# Designing a nanobody against a CC_3452 family protein

The target is a CC_3452 family protein from Sphingomonadales, possibly a single domain of it.

Target sequence: MEESFMLRAATLSLAFVAAPTFAQSYYHAEPEVQPAQARFLVRENIWRCDSRACQSARTAARPAIVCQTLVREVGRLRSFSVEGRAFAAEELESCNMRARQN

Starting nanobody, numbered sequentially along the chain: EVQLVESGGGLVQPGGSLRLSCAASGFTFSIYAMAWFRQAPGKEREGVSGIIIVFGDTYYADSVKGRFTISSDNAKNTVYLQMNSLRPEDTAVYYCARLVRAVGGELDPKYVDYWGKGTLVTVSS

Here is the predicted structure of the unmutated complex.
């Protein structure tokens, strides 16, 4: 059976809003400093960033490792979420401790 | 098993052109970045060009900008390097590579997790 929606794109009805596409929105991160590169790959995560946030799809690595790998590239994060569930402050700080270890 | 198979190398005169191909298999091509590196005799392997497949963003070493073009055919899981205006100093073994990091065009061998076997390009009269 089909559910869907609708993704009918062609018109100016713009708004089908897809919810953020499932693949690209699995991880959501807000860096404290805007990254220099808007689109990049680190370990199997493809990241796309705008002025406020970065998003990436689910990959095989555990979320904590995904976070740690990201902070080595973009510095500390103000927030990090997995399917909309934000890391608690302690989880986030554990991740942020890996930022720029030098 | 990840495999990267290069082809298209050969002997060509200065000013000539060659097109290298790299057929990739064993992984989800569209979510990776791919690159070409080259190594001349007695020299370190150096980055030539790279592409982040899903975005189509391309990067080039200064020595090849304007002469070489990297591209991909995602339906065929293949990356190409079109090399124009070839010079004797472009003579090298060219390697296809899969990158584990692609940020801002940095092409360093330490970011490669799989290499092809290489294809020889010789530019000589």
């Amino acid at each position: 059976m089909e559910e869907s929606f609708m993704l009918r794109a062609a018109t100016l009805s713009l708004a089908f809003v897809a919810a953020p596409t499932f693949a690209q929105s699995y991880y959501h991160a807000e860096p404290e400093v805007q990254p220099a590169q808007a689109r990049f790959l680190v370990r199997e995560n493809i990241w796309r960033c705008d002025s406020r946030a970065c998003q990436s799809a689910r990959t095989a690595a555990r979320p904590a490792i995904v976070c740690q790998t990201l902070v080595r590239e973009v510095g500390r994060l103000r927030s990090f979420s997995v399917e909309g569930r934000a890391f608690a402050a302690e989880e986030l700080e554990s991740c942020n401790m890996r930022a720029r270890q030098n | 098993e990840v495999q990267l198979v290069e082809s298209g190398g050969g002997l060509v005169q200065p000013g000539g052109s060659l097109r290298l191909s790299c057929a990739a298999s064993g992984f989800t091509f569209s979510i990776y970045a791919m690159a070409w590196f080259r190594q001349a005799p007695g020299k370190e392997r150096e980055g030539v060009s790279g592409i982040i497949i899903v975005f189509g963003d391309t990067y080039y070493a200064d020595s090849v900008k304007g002469r070489f073009t990297i591209s991909s055919d995602n339906a065929k899981n293949t990356v190409y390097l079109q090399m124009n205006s070839l010079r004797p100093e472009d003579t090298a073994v060219y390697y296809c590579a899969r990158l584990v990091r692609a940020v801002g065009g940095e092409l360093d061998p330490k970011y490669v997790d799989y290499w092809g076997k290489g294809t020889l390009v010789t530019v000589s009269s």

All structures and binding effects here are computed, not measured.

## CDR2 and CDR3

Do V54I and R101A give the target a stronger partner than the starting nanobody, our first reference?

Result: No, a far weaker one is predicted. Binder position 54 rests against target I46 either way, but alanine cannot keep R101's salt bridge to target E73. That loss may matter, although binder Y111 gains a hydrogen bond to E73 and V100 now packs against target R43.

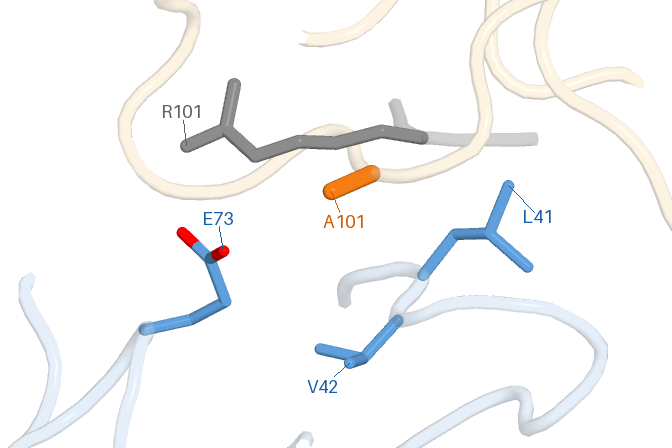
R101A beside target L41, V42 and E73, with the old side chain gray, the new one orange and target residues blue. These views use one predicted model apiece and draw its polar contacts as dashes; only those that persist from model to model count as bonds in the text.

If D57F and G104Y were made, would binding suffer?

Result: Yes, predicted binding suffers greatly. No reliable binding arrangement emerges. Phenylalanine lacks the charge that pairs D57 with target R39, and tyrosine adds bulk where G104 grazes target Q37. Either could be responsible.

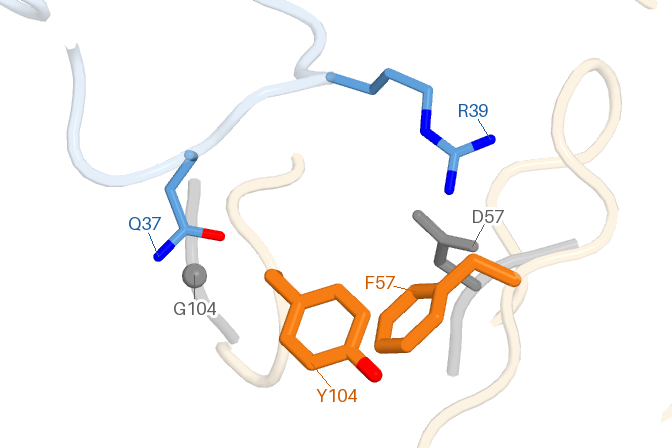
D57F and G104Y with target Q37 and R39.

Can I order V54I with F55Q without worrying about losing binding?

Result: No, binding is expected to drop sharply. The model cannot place this design with confidence. The reference's F55 lies against target R39, I46 and R48, and polar glutamine probably replaces that broad ring poorly, though V54I is not ruled out.

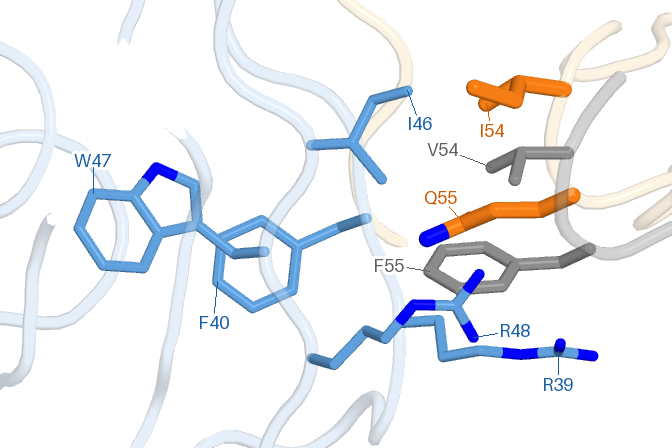
V54I and F55Q with target R39, I46 and R48.

How should the design with V100F and A102V be ranked?

Result: Below the reference in predicted binding. Positions 100 and 102 keep their backbone hydrogen bonds to target R43 and L41, respectively. F100 adds packing against R43, and binder R101 against target E73, while V102 loses alanine's packing against L41. More contact evidently need not help.

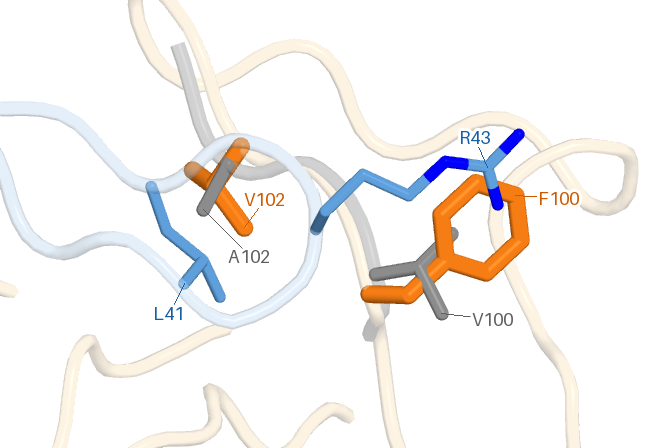
V100F and A102V with target L41 and R43.

## CDR1 and the neighboring loops

Is I31Q with A102L an upgrade?

Result: Yes, a predicted upgrade, and it becomes the reference. Q31, like isoleucine, only brushes the target. L102 keeps the backbone bond to target L41 but not alanine's packing. Binder I52 now meets target I46, and R101 meets target V42, so the benefit may be indirect.

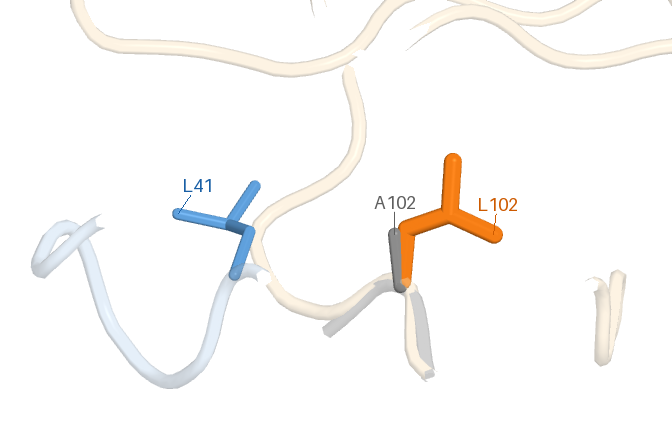
A102L with target L41.

Is the design with Y32R, V54A and R101Y better, worse or tied?

Result: Better in the prediction, and all three changes carry forward. Y101 trades the salt bridge to target E73 for a hydrogen bond and packs against both E73 and V42, a plausible fit for a ring with a polar tip. Binder A33 also settles against target L41. Meanwhile, R32 gives up tyrosine's hydrogen bond to target E44, and A54 loosens contact with target I46. No single change can be credited.

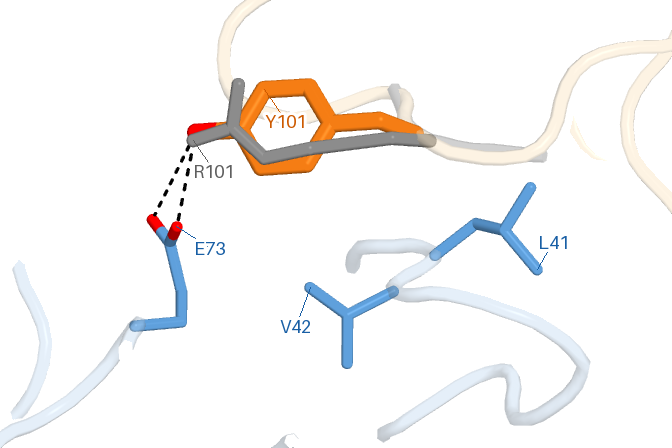
R101Y with target L41, V42 and E73.

Do S30N and I52T give the target a stronger partner?

Result: No, the modelled partner is much weaker. S30 is only marginally involved, but I52 packs against target F40 and I46. Neither replacement holds a lasting contact, and binder D57 loses packing against target R39. Threonine may be too small and polar for this hydrophobic patch.

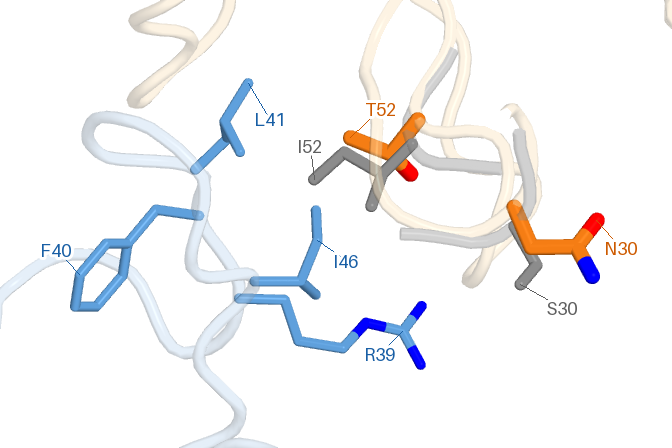
S30N and I52T with target R39, F40, L41 and I46.

Would binding suffer with A33T and V103D?

Result: Yes, severely, according to the prediction. The design finds no dependable placement. Threonine may crowd the spot where A33 meets target L41. Aspartate puts a negative charge where V103 touches target Q37, F40 and E73, inviting repulsion from E73.

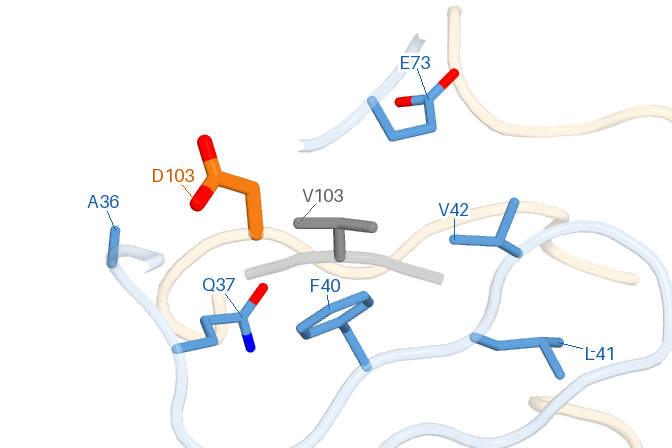
A33T and V103D, shown around position 103 with target Q37, F40 and E73.

Can I order Q31D with R32Y without risking binding?

Result: No, computed binding falls steeply. Y32 regains its hydrogen bond and packing with target E44, and binder V100 packs against target R43, but binder A33 loses its packing with target L41. D31 remains peripheral. Adding an acid and removing a base near acidic E44 may be unfavorable.

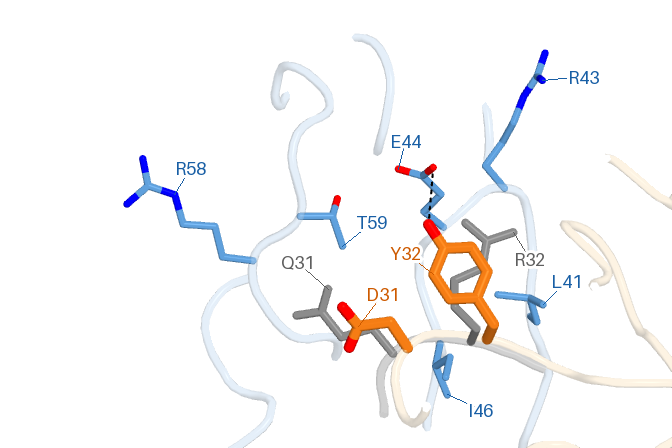
Q31D and R32Y with target L41, R43, E44 and R58.

## The loops along the target's strands

Where does the design with I52K, F55R and G104I rank?

Result: Far below the reference in the prediction. Its position on the target is uncertain. In the reference, I52 covers target F40 and I46, while F55 spans target Q24, R39, I46, W47 and R48. Positive charges probably suit this hydrophobic, arginine-flanked surface badly, and I104 also removes glycine's flexibility.

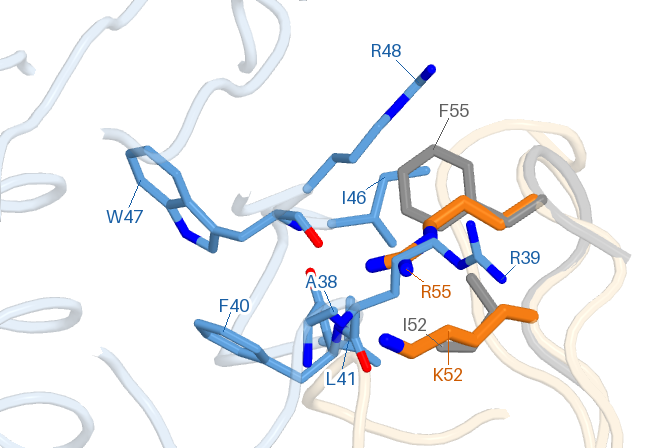
I52K and F55R, laid onto the reference's pose, with target R39, F40, I46, W47 and R48.

Do R32I, Y101F and L102T make an upgrade?

Result: No, a large predicted downgrade. F101 still packs against target V42 and E73 and reaches R43, but has no hydroxyl to bond with E73. T102 adds a hydrogen bond to the backbone of target L41, which I32 only skims. Despite some new contacts elsewhere, binder A33, I52 and F55 lose packing against target L41, I46 and W47, respectively, suggesting a poorer overall fit.

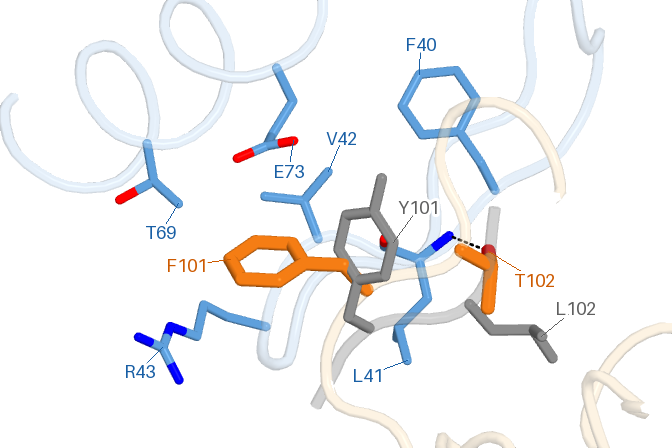
Y101F and L102T with target L41, V42, R43 and E73.

Which tag fits V100G with G104V: better, worse or tie?

Result: Worse, by a wide predicted margin. No convincing complex forms in the model. Glycine may loosen the backbone that bonds to target R43, while valine may restrict the loop near target Q37.

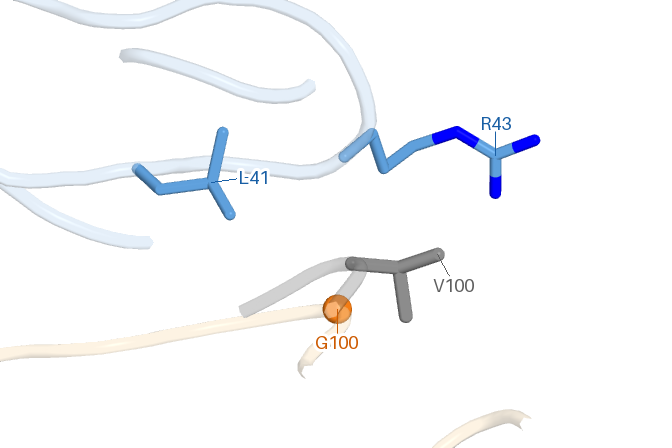
V100G with target L41 and R43.

Do Q31W, R32N and V100M give the target a stronger partner?

Result: No, a considerably weaker one is expected. W31 only grazes target E44 and I46 despite its size, N32 loses arginine's light contact with target R43 and E44, and M100 keeps the backbone bond to R43. These small differences do not explain the drop.

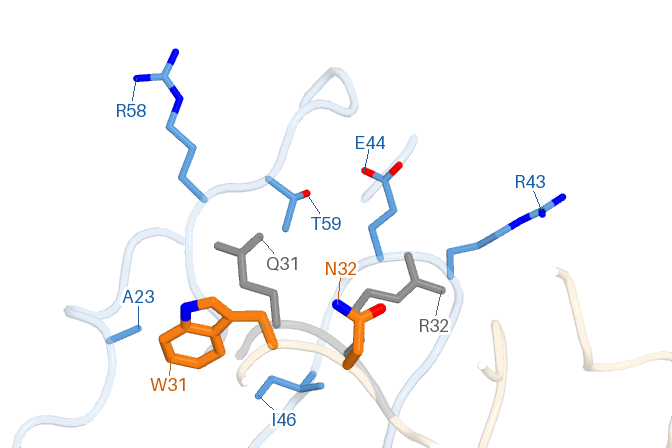
Q31W and R32N with target R43, E44, I46 and R58.

If I52G and D57V were made, would binding suffer?

Result: Yes, the predicted loss is large. The model settles on no trustworthy arrangement. Glycine removes the side chain covering target F40 and I46, and valine cannot form the salt bridge to target R39. Both losses plausibly contribute.

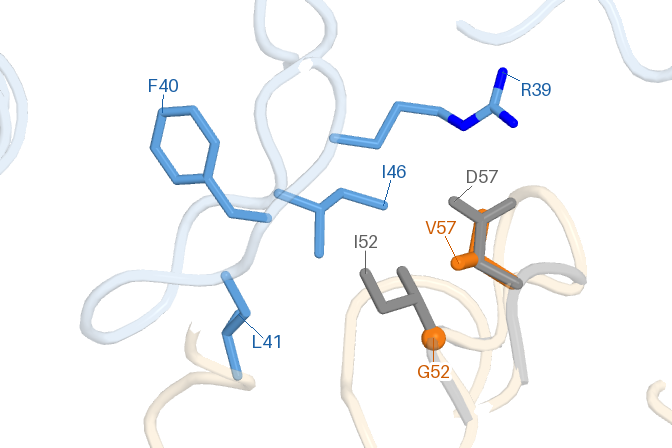
I52G and D57V, laid onto the reference's pose, with target R39, F40 and I46.

Is S30N with D57K safe to order?

Result: No, binding is predicted to fall a long way. N30, like serine, just brushes target I46. K57 still packs against target R39, but like charges replace the salt bridge. This is the likelier cause, although S30N is never tested alone.

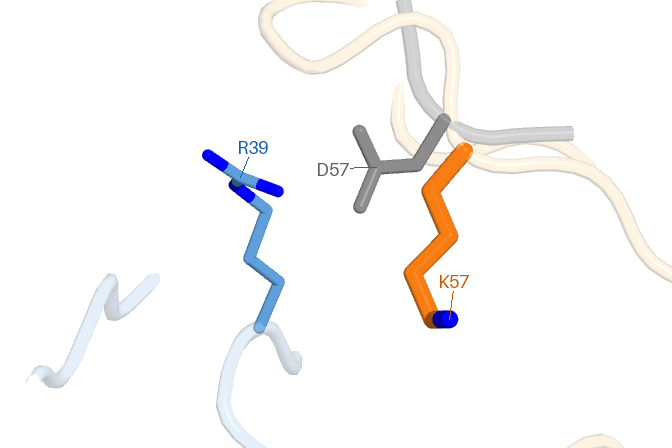
D57K with target R39.

## The CDR1 edge and the CDR3 backbone

How does the design with S30Y and V100S rank?

Result: Above the reference in predicted binding, so it takes over that role. Y30 remains at the fringe of target I46, and S100 keeps valine's backbone bond to target R43. The contacts do not explain the gain.

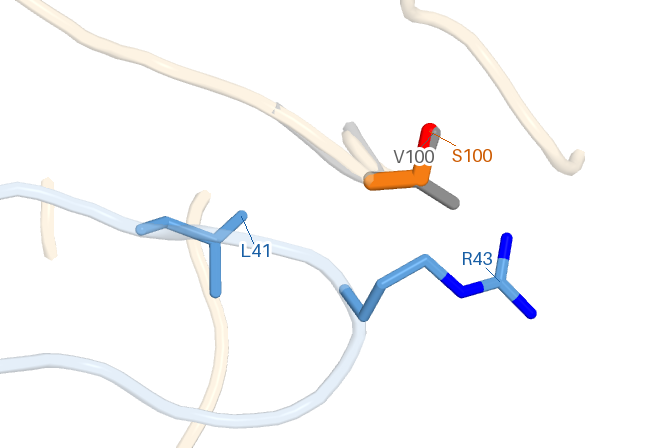
V100S with target L41 and R43.

Is the combination of T28N, A33F and L102T an upgrade?

Result: No, a major downgrade in the model. The design cannot be positioned reliably. T28 has no lasting target contact to lose, but phenylalanine may not fit where A33 meets target L41. Threonine may also disturb the backbone at 102, which bonds to the same residue.

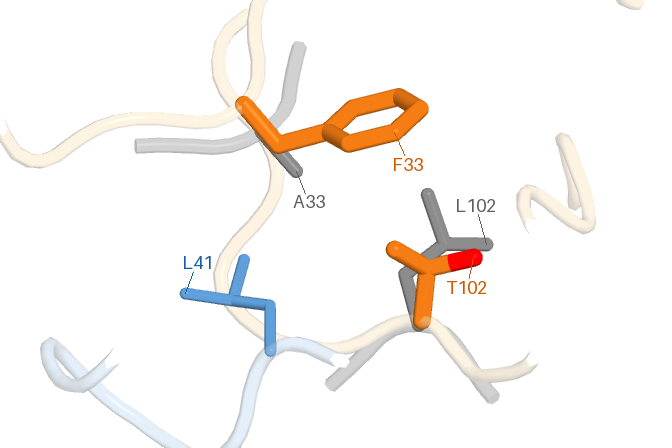
A33F and L102T with target L41.

Is Y30F with L102I better, worse or a tie?

Result: Worse, as computed. F30 skims target I46 just as tyrosine does. I102 keeps the backbone bond to target L41 and adds packing there, but binder A33 loses its own. Isoleucine's branch near the backbone may shift the fit, though the missing hydroxyl at 30 could also matter.

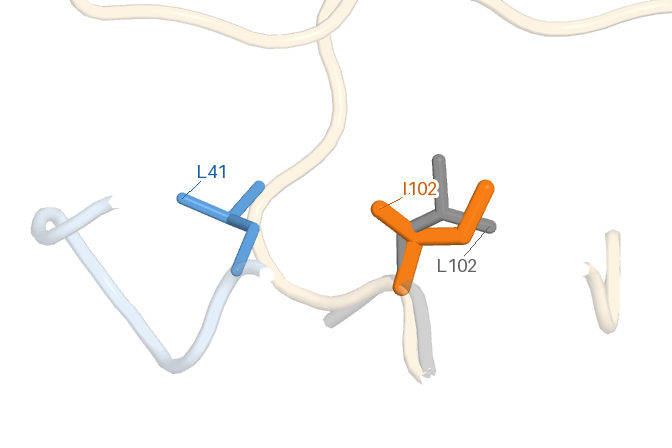
L102I with target L41.

## What this target wants from a binder

The best design carries S30Y, I31Q, Y32R, V54A, V100S, R101Y and A102L. It is predicted to bind far better than the starting nanobody, with a confidently modelled interface.

Final sequence: EVQLVESGGGLVQPGGSLRLSCAASGFTFYQRAMAWFRQAPGKEREGVSGIIIAFGDTYYADSVKGRFTISSDNAKNTVYLQMNSLRPEDTAVYYCARLSYLVGGELDPKYVDYWGKGTLVTVSS

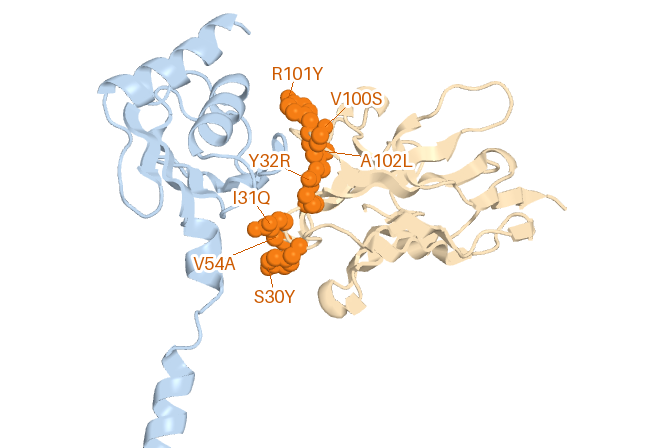
The final complex, with the target pale blue, the binder pale orange and side chains that differ from the start as orange spheres.

Because changes always come in groups, preferences at single positions are inferences. In CDR2, the predictions favor hydrophobic I52 against target F40 and I46, aromatic F55 across target R39, I46, W47 and R48, and acidic D57 paired with R39.

In CDR3, they favor backbone hydrogen bonds from S100 and L102 to target R43 and L41. Position 101 appears to suit tyrosine, which both packs and bonds with target E73. Nonpolar V103 lies against target Q37, F40 and E73.

In CDR1, they favor a small A33 against target L41. Q31 bonds to the backbone of target R58 in the final model, while the roles of Y30 and R32 remain unclear.

The predictions argue against polar or charged replacements at binder positions 52 and 55, losing the acid at 57, adding one at 103, and enlarging A33 or G104. At 102, valine, threonine and isoleucine, all branched near the backbone, appear only in designs predicted to bind worse.